Designing an antibody Fv against PqqD

The target was coenzyme PQQ synthesis protein D (PqqD) from Desulfitobacteriaceae.

Target sequence: MIMRNKEILLNSIVERRKDLPVTEIDGEKVMMNMDKGKYYGMDAVGSRIWNLMEEKQSVDEIVQTLLDEYEVDLLTCQQEVLEFFNMLYNEKLLNLADAR

Starting Fv: VH: EVQLQQSGPELVQPGASVKISCKTSGYPRLYNEMHWVKQSHGKSLEWIGGISPFTDETSYKQSFKDKATLTVDKSSSTAYMELNSLTSEDSAVYYCATLSLVYWGQGTLVTVSA VL: DILLTQSPAILSVSPGERVSFSCRASQSVDDYLHWFQQRINGSPRLLIEYASTLASGIPSRFSGSGSGTDFTLTINSVESEDIADYYCQQSYSEPYTFGSGTKLEIK

Predicted starting complex, target first:
């Protein structure tokens, strides 16, 4: 069976992987994907989004939280959050929970 | 949107050096190593090396160890590659790329005059 | 260094045809094999990562399969915008290496 394209959407349910080693360097999170042997860094906003995924929730819910915390318009926030989650997914740093 | 913007084309004489810049824009929320890739005209892509933004540690393909020097300026989100002692064999398009080669710069043409 | 051998060097097909690109590694790279498209005067564009995972924003007509040493990129119905060079690349071990490429032409 040919694998189908997976893409993270505003209604996708996201949850951070709990099995990744994570530390902080100068207030930014640094993590390792053990499967690839690669280190990744996240800036302050990326680190905040990572923390918001401690409990599974929709991308839309995360967007609303960020709109309350940052001075950013809706469309820009949606675009940047979706881009960030697709980066995490492509690097195998993110699990998709149940599609609903 | 994350974009990698490279410095413009260079026409240089043999024996000279050139320093190519690669600036990241769009506030990368997720980042890792910056890689550099050479593409000679009509030929495939050749990995030159990479530099870690966490430790400034570099790795190079053996054939580029004495040719290329990779650096990064974290304050300006700009990575650099310096190529020394240029010859006609160094004429190529040079790319920067990051996040496991997901994001690529537009390329910088280096032409070493005869 | 891990050699990636792509075949054929040139594929010439009509619009709507199914086409497959082959990449063979000189030793196992597990699933650390990736596919790139490069249009004339363009930068490489990631199509498939980890053998079979479609990259974000890539049309579903592209797919990848294989593991170990033998890998295939498939376009199930070729469109004119697919005219490009196609490269495989391994990230199993440094130095990272690319295949020599396959040029896709439309008749």

The site centered on a hydrophobic patch formed by Y40, F84, M87, L88 and L93. Beside it lay a strand edge at G41, with acidic E28, D43, E80 and E91 and basic K36, K38 and K92 around the rim.

Binder residues are marked HC (heavy chain) or LC (light chain), and unmarked residues belong to the target. Numbering is sequential along each chain. All structures and effects on binding were computed, and none was tested experimentally.

1. HC L30→Q underperformed the starting design by a wide margin in silico. The leucine had nestled among Y40, F84, M87, L88 and L93, and the mutant could not be placed reliably on the target. A polar amide probably suited this greasy patch poorly.

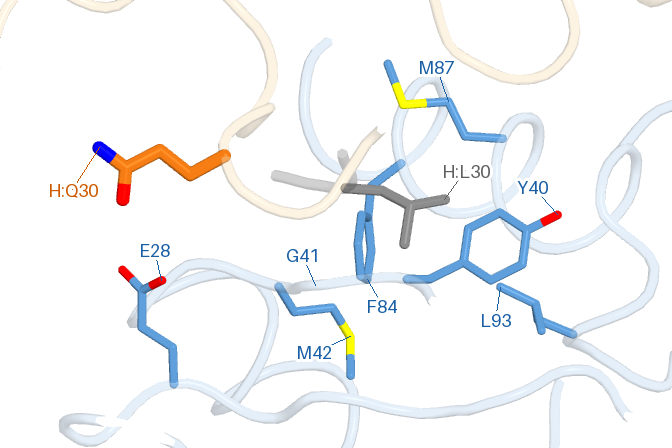
HC L30→Q overlaid on the earlier pose near Y40, F84 and M87, with the old side chain gray, the new one orange and target residues blue. These views use one predicted model apiece and draw its polar contacts as dashes; the text follows the consensus of the predictions, so the two can differ.

2. HC L30→Y, HC F54→W and HC S100→L together were predicted to be strongly deleterious. They replaced the central leucine, a ring lying against V30 and Y39 to G41, and a serine hydrogen-bonded to K36 and E91. No dependable binding mode emerged, and no single mutation could be blamed.

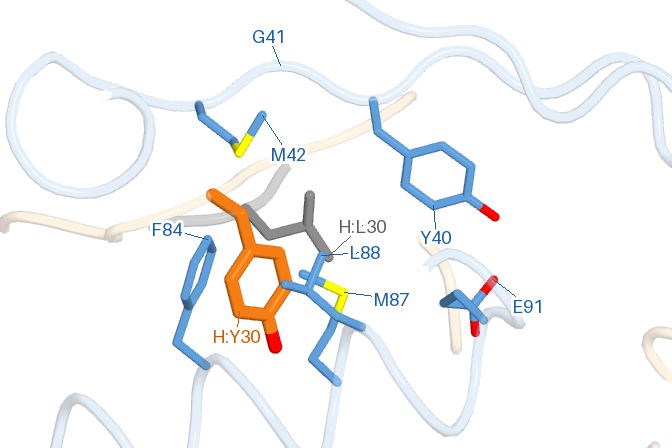
HC L30→Y with Y40, F84, M87 and L88.

3. Combining HC P28→R, HC L30→W and HC S100→W was predicted to be neutral. HC W30 occupied the hydrophobic patch, trading L93 for M42, while HC W100 lay against Y40 and M87 and hydrogen-bonded to E91. HC R28, like the proline, only grazed D43. The pose shifted and HC N32 and HC L99 lost packing, perhaps canceling any gains, so the starting design stayed.

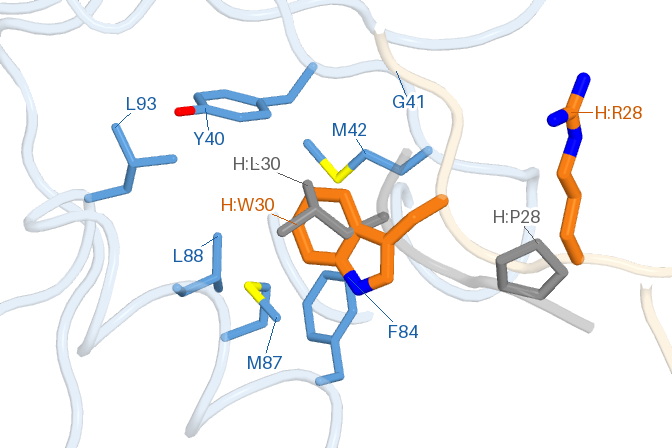
HC L30→W and HC P28→R with Y40, M42, F84 and M87.

4. HC Y31→H badly underperformed in silico. The tyrosine had hydrogen-bonded to E28, paired its backbone with G41 and rested against M42. The shorter histidine may have failed to reach E28, although its pose was too uncertain to tell.

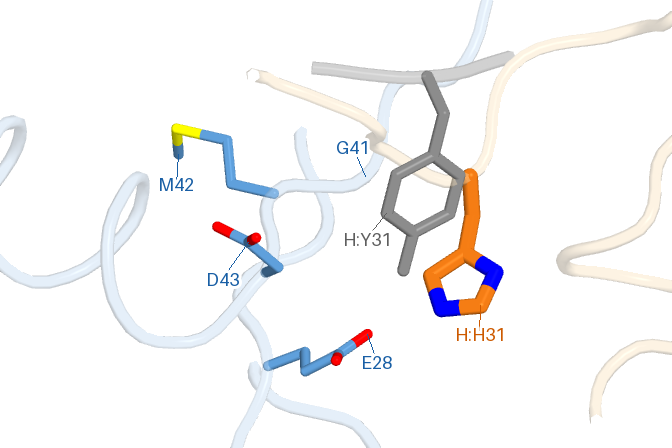
HC Y31→H overlaid on the earlier pose near E28, G41 and M42.

5. HC F54→N performed on a par with the start in silico and was not kept. Asparagine gave up the ring's packing and merely brushed V30 and G41, and HC L99 lost Y40. A new salt bridge from HC K74 to E28 may have compensated.

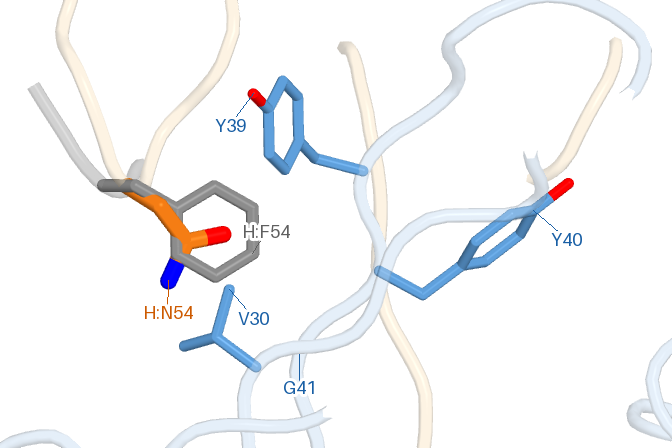
HC F54→N with V30, Y39, Y40 and G41.

6. HC F54→I was predicted to be beneficial and became the running best. Isoleucine held on to V30, Y39 and Y40 but let go of G41. The compact hydrophobic side chain may have fitted the strand surface better, though no added contact accounted for the gain.

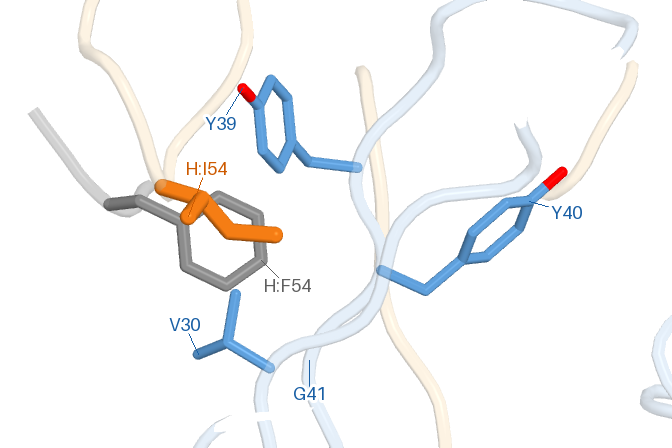
HC F54→I with V30, Y39, Y40 and G41.

7. With HC N32→W, the design greatly underperformed the running best in silico. Tryptophan kept the asparagine's contact with Y40 and reached E91, but HC I54 lost Y39. The bulky ring may have disturbed neighboring packing in this background.

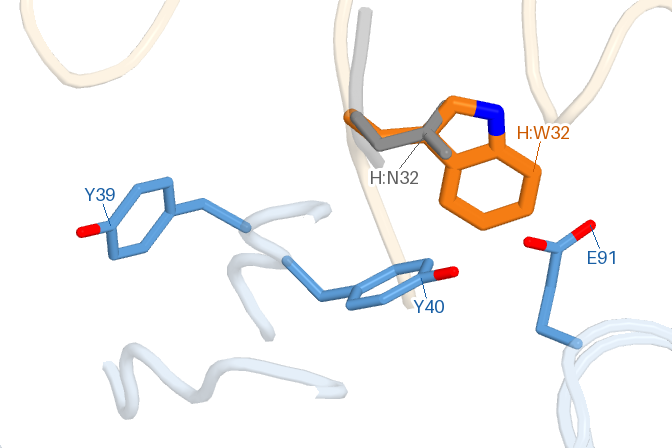
HC N32→W with Y39, Y40 and E91.

8. HC N32→R was predicted to be deleterious. Arginine still lay against Y40, adding a hydrogen bond to it and a salt bridge with E91. These apparently favorable contacts did not explain the result.

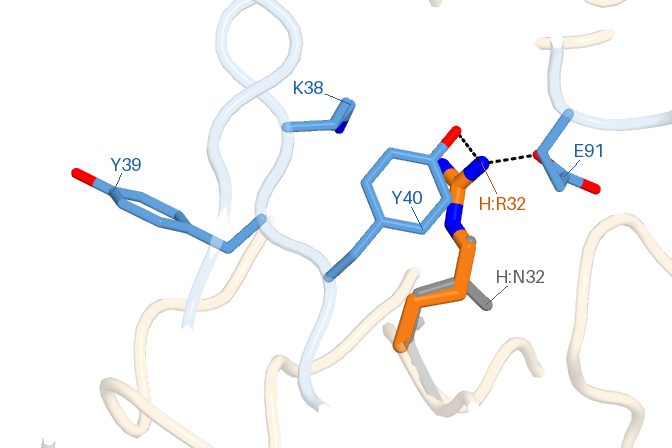
HC N32→R with K38, Y40 and E91.

9. The mutant carrying HC Y27→K, HC N32→W and HC S100→A outperformed the running best in silico, and all three mutations were carried forward. HC W32 again met Y40 and E91, the alanine gave up the serine's hydrogen bonds to K36 and E91, and HC position 27 made no lasting contact before or after. LC Y50 gained N90, while HC L30 lost L93. Since the tryptophan had fared poorly alone, context evidently mattered; perhaps the alanine made room near E91.

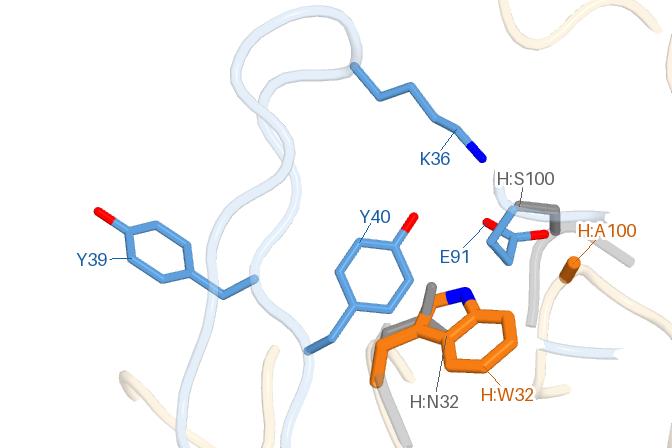
HC N32→W and HC S100→A with K36, Y40 and E91.

10. HC L101→K underperformed in silico. Neither residue touched the target consistently, so the cost may have come from placing a charge within the binder's own CDR-H3 packing.

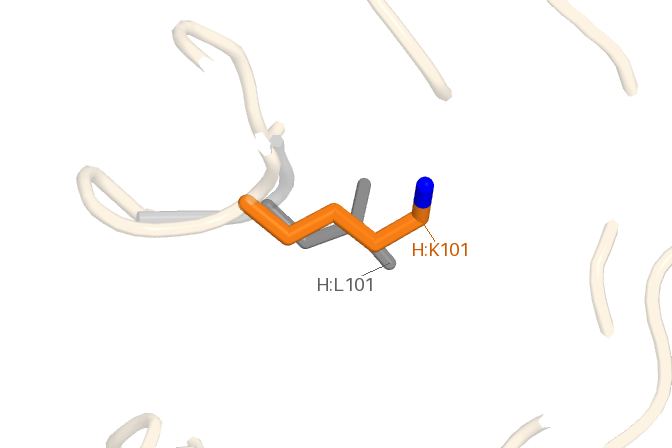
HC L101→K, with no target residue close enough to draw.

11. For HC L30→I, LC Y50→S and LC T53→D together, the prediction was strongly deleterious. Isoleucine picked up M42 but lost F84 and L88. Serine gave up the tyrosine's hydrogen bond to K36 and its packing along the rim, and aspartate, like threonine, only skimmed the target. The pose also shifted, and HC Y31 lost its bond to E28. Any of these losses could have contributed.

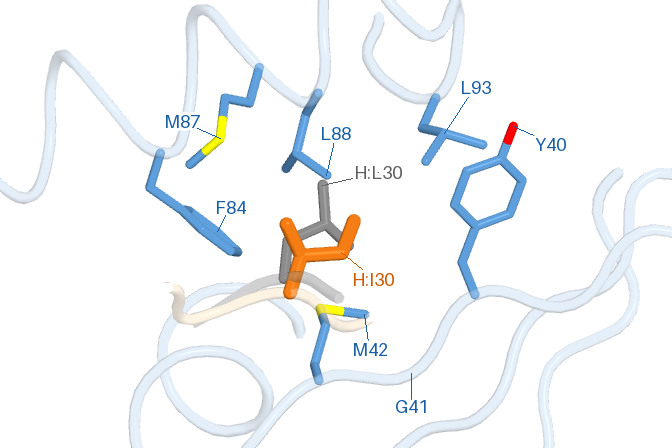
HC L30→I with Y40, M42, F84, M87 and L88.

12. The framework mutation LC E49→N underperformed in silico. It removed a negative charge close to E91 and left only a glancing contact with N90. Relieving that repulsion would normally help, so the contacts left this outcome unexplained.

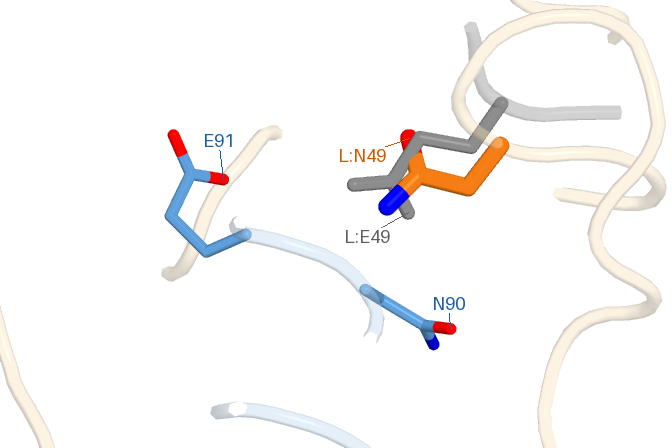
LC E49→N with N90 and E91.

13. HC H35→K, LC Y50→V and LC T53→R were jointly predicted to be neutral and were not retained. LC R53 reached out to hydrogen-bond with N90 and the backbones of K6 and N86, and LC D31 gained a salt bridge to K6. Possibly offsetting this, valine lost the tyrosine's hold on K36 and K92, and HC K35 brought a positive charge near K38.

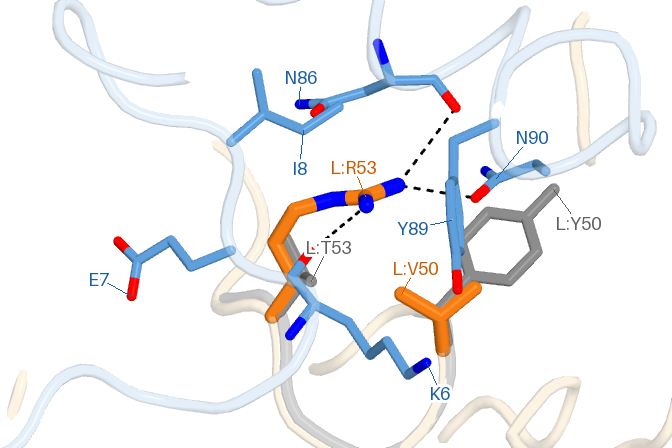
LC T53→R and LC Y50→V near K6, N86 and N90, with the old binder overlaid on the new pose.

14. HC I54→T underperformed severely in silico. Threonine kept V30 but lost Y39 and Y40, and HC T55 also came away from Y39. Lost packing was a plausible cause. Asparagine had been tolerated here, but in an earlier background and with a new salt bridge elsewhere.

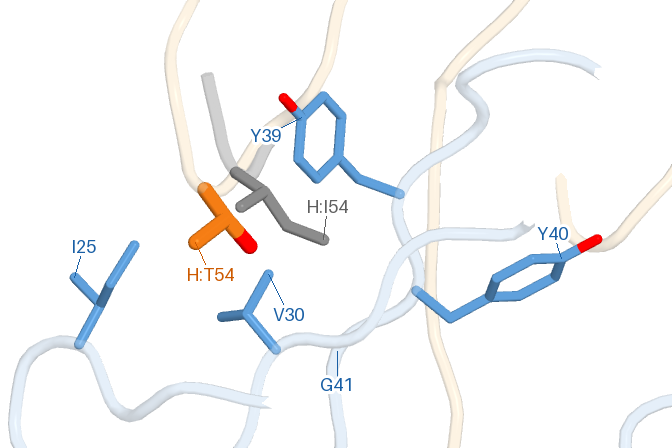
HC I54→T with V30, Y39 and Y40.

15. The combination of HC Y31→H, HC I54→M and HC A100→K was predicted to be highly deleterious. It altered the residues facing E28, Y39 and E91, and yielded no trustworthy pose. The histidine, already damaging alone, may have been enough to cause this.

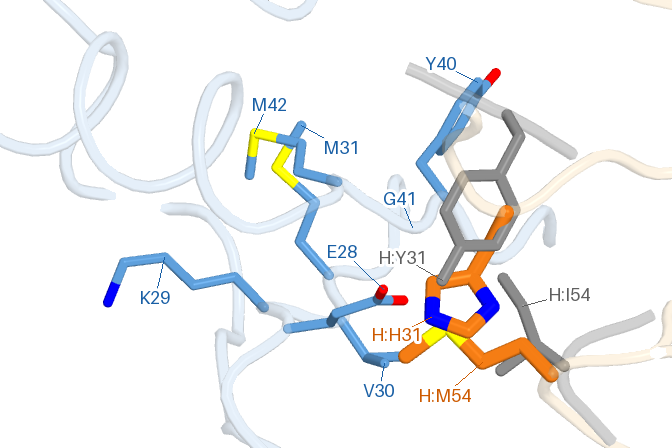
HC I54→M and HC Y31→H overlaid on the earlier pose near E28, V30 and Y40.

16. LC E49→Y was predicted to be deleterious. Tyrosine removed the like charge near E91 and leaned on N90. As both replacements fell short, the glutamate may have had a role that its target contacts did not reveal.

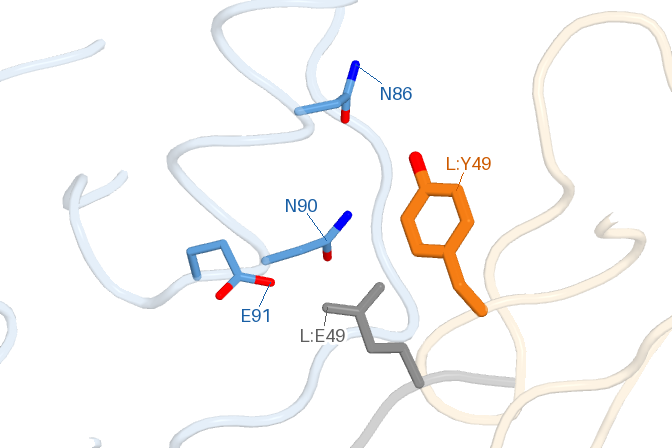
LC E49→Y with N86, N90 and E91.

17. HC T58→A outperformed the running best in silico and was adopted. Neither side chain had a stable target contact, so the effect was presumably indirect, perhaps through the shape of CDR-H2.

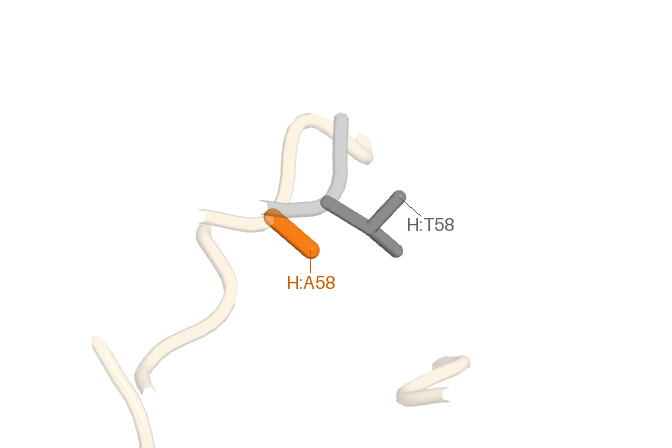
HC T58→A, with no target residue close enough to draw.

18. HC V102→P roughly matched the running best in silico and was left out. Neither residue engaged the target directly, but other contacts rearranged in what looked like an even trade. HC L30 regained L93, HC W32 swapped E91 for K38 and Y39, HC L99 lost M87, and LC Y50 lost a hydrogen bond to N90.

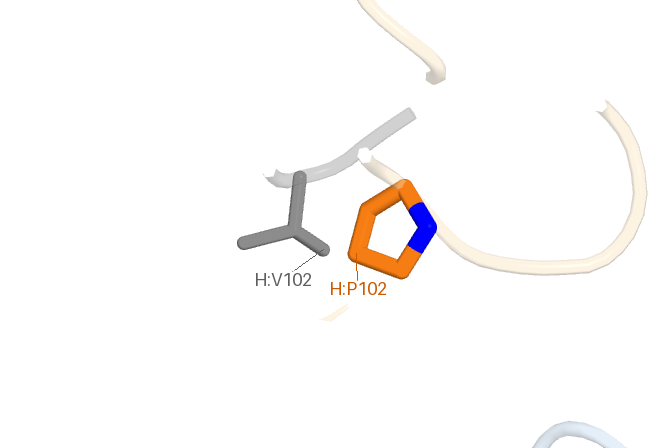
HC V102→P, with no target residue close enough to draw.

The best design overall was mutant 17, which carried HC Y27→K, HC N32→W, HC F54→I, HC T58→A and HC S100→A. It far outperformed the start in silico, and its interface was modeled with confidence.

Final Fv: VH: EVQLQQSGPELVQPGASVKISCKTSGKPRLYWEMHWVKQSHGKSLEWIGGISPITDEASYKQSFKDKATLTVDKSSSTAYMELNSLTSEDSAVYYCATLALVYWGQGTLVTVSA VL: DILLTQSPAILSVSPGERVSFSCRASQSVDDYLHWFQQRINGSPRLLIEYASTLASGIPSRFSGSGSGTDFTLTINSVESEDIADYYCQQSYSEPYTFGSGTKLEIK

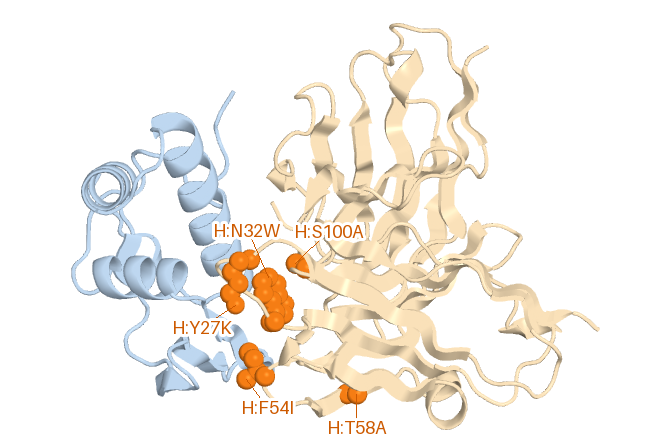
The final complex, with the target pale blue, the binder pale orange and side chains that differ from the start as orange spheres.

The predictions favored an interface carried by CDR-H1. HC R29 formed salt bridges with D43 and E80, HC L30 filled the hydrophobic patch, and HC Y31 paired with the G41 strand edge while hydrogen-bonding to E28. Isoleucine was preferred at HC position 54, against V30, Y39 and Y40, and HC L99 helped cover M87. Tryptophan at HC position 32 was favored only alongside HC K27 and HC A100. In the final model, complementary charges lined the rim, with HC K27 meeting E28, HC E33 and LC E94 meeting K38, and LC D31 meeting K6, although none of these pairs was tested alone.

The predictions argued against glutamine at HC position 30, histidine at HC 31, arginine at HC 32, threonine at HC 54, lysine at HC 101 and either replacement of LC E49. Overall, they favored preserving the hydrophobic center and strand pairing over simply adding polar contacts.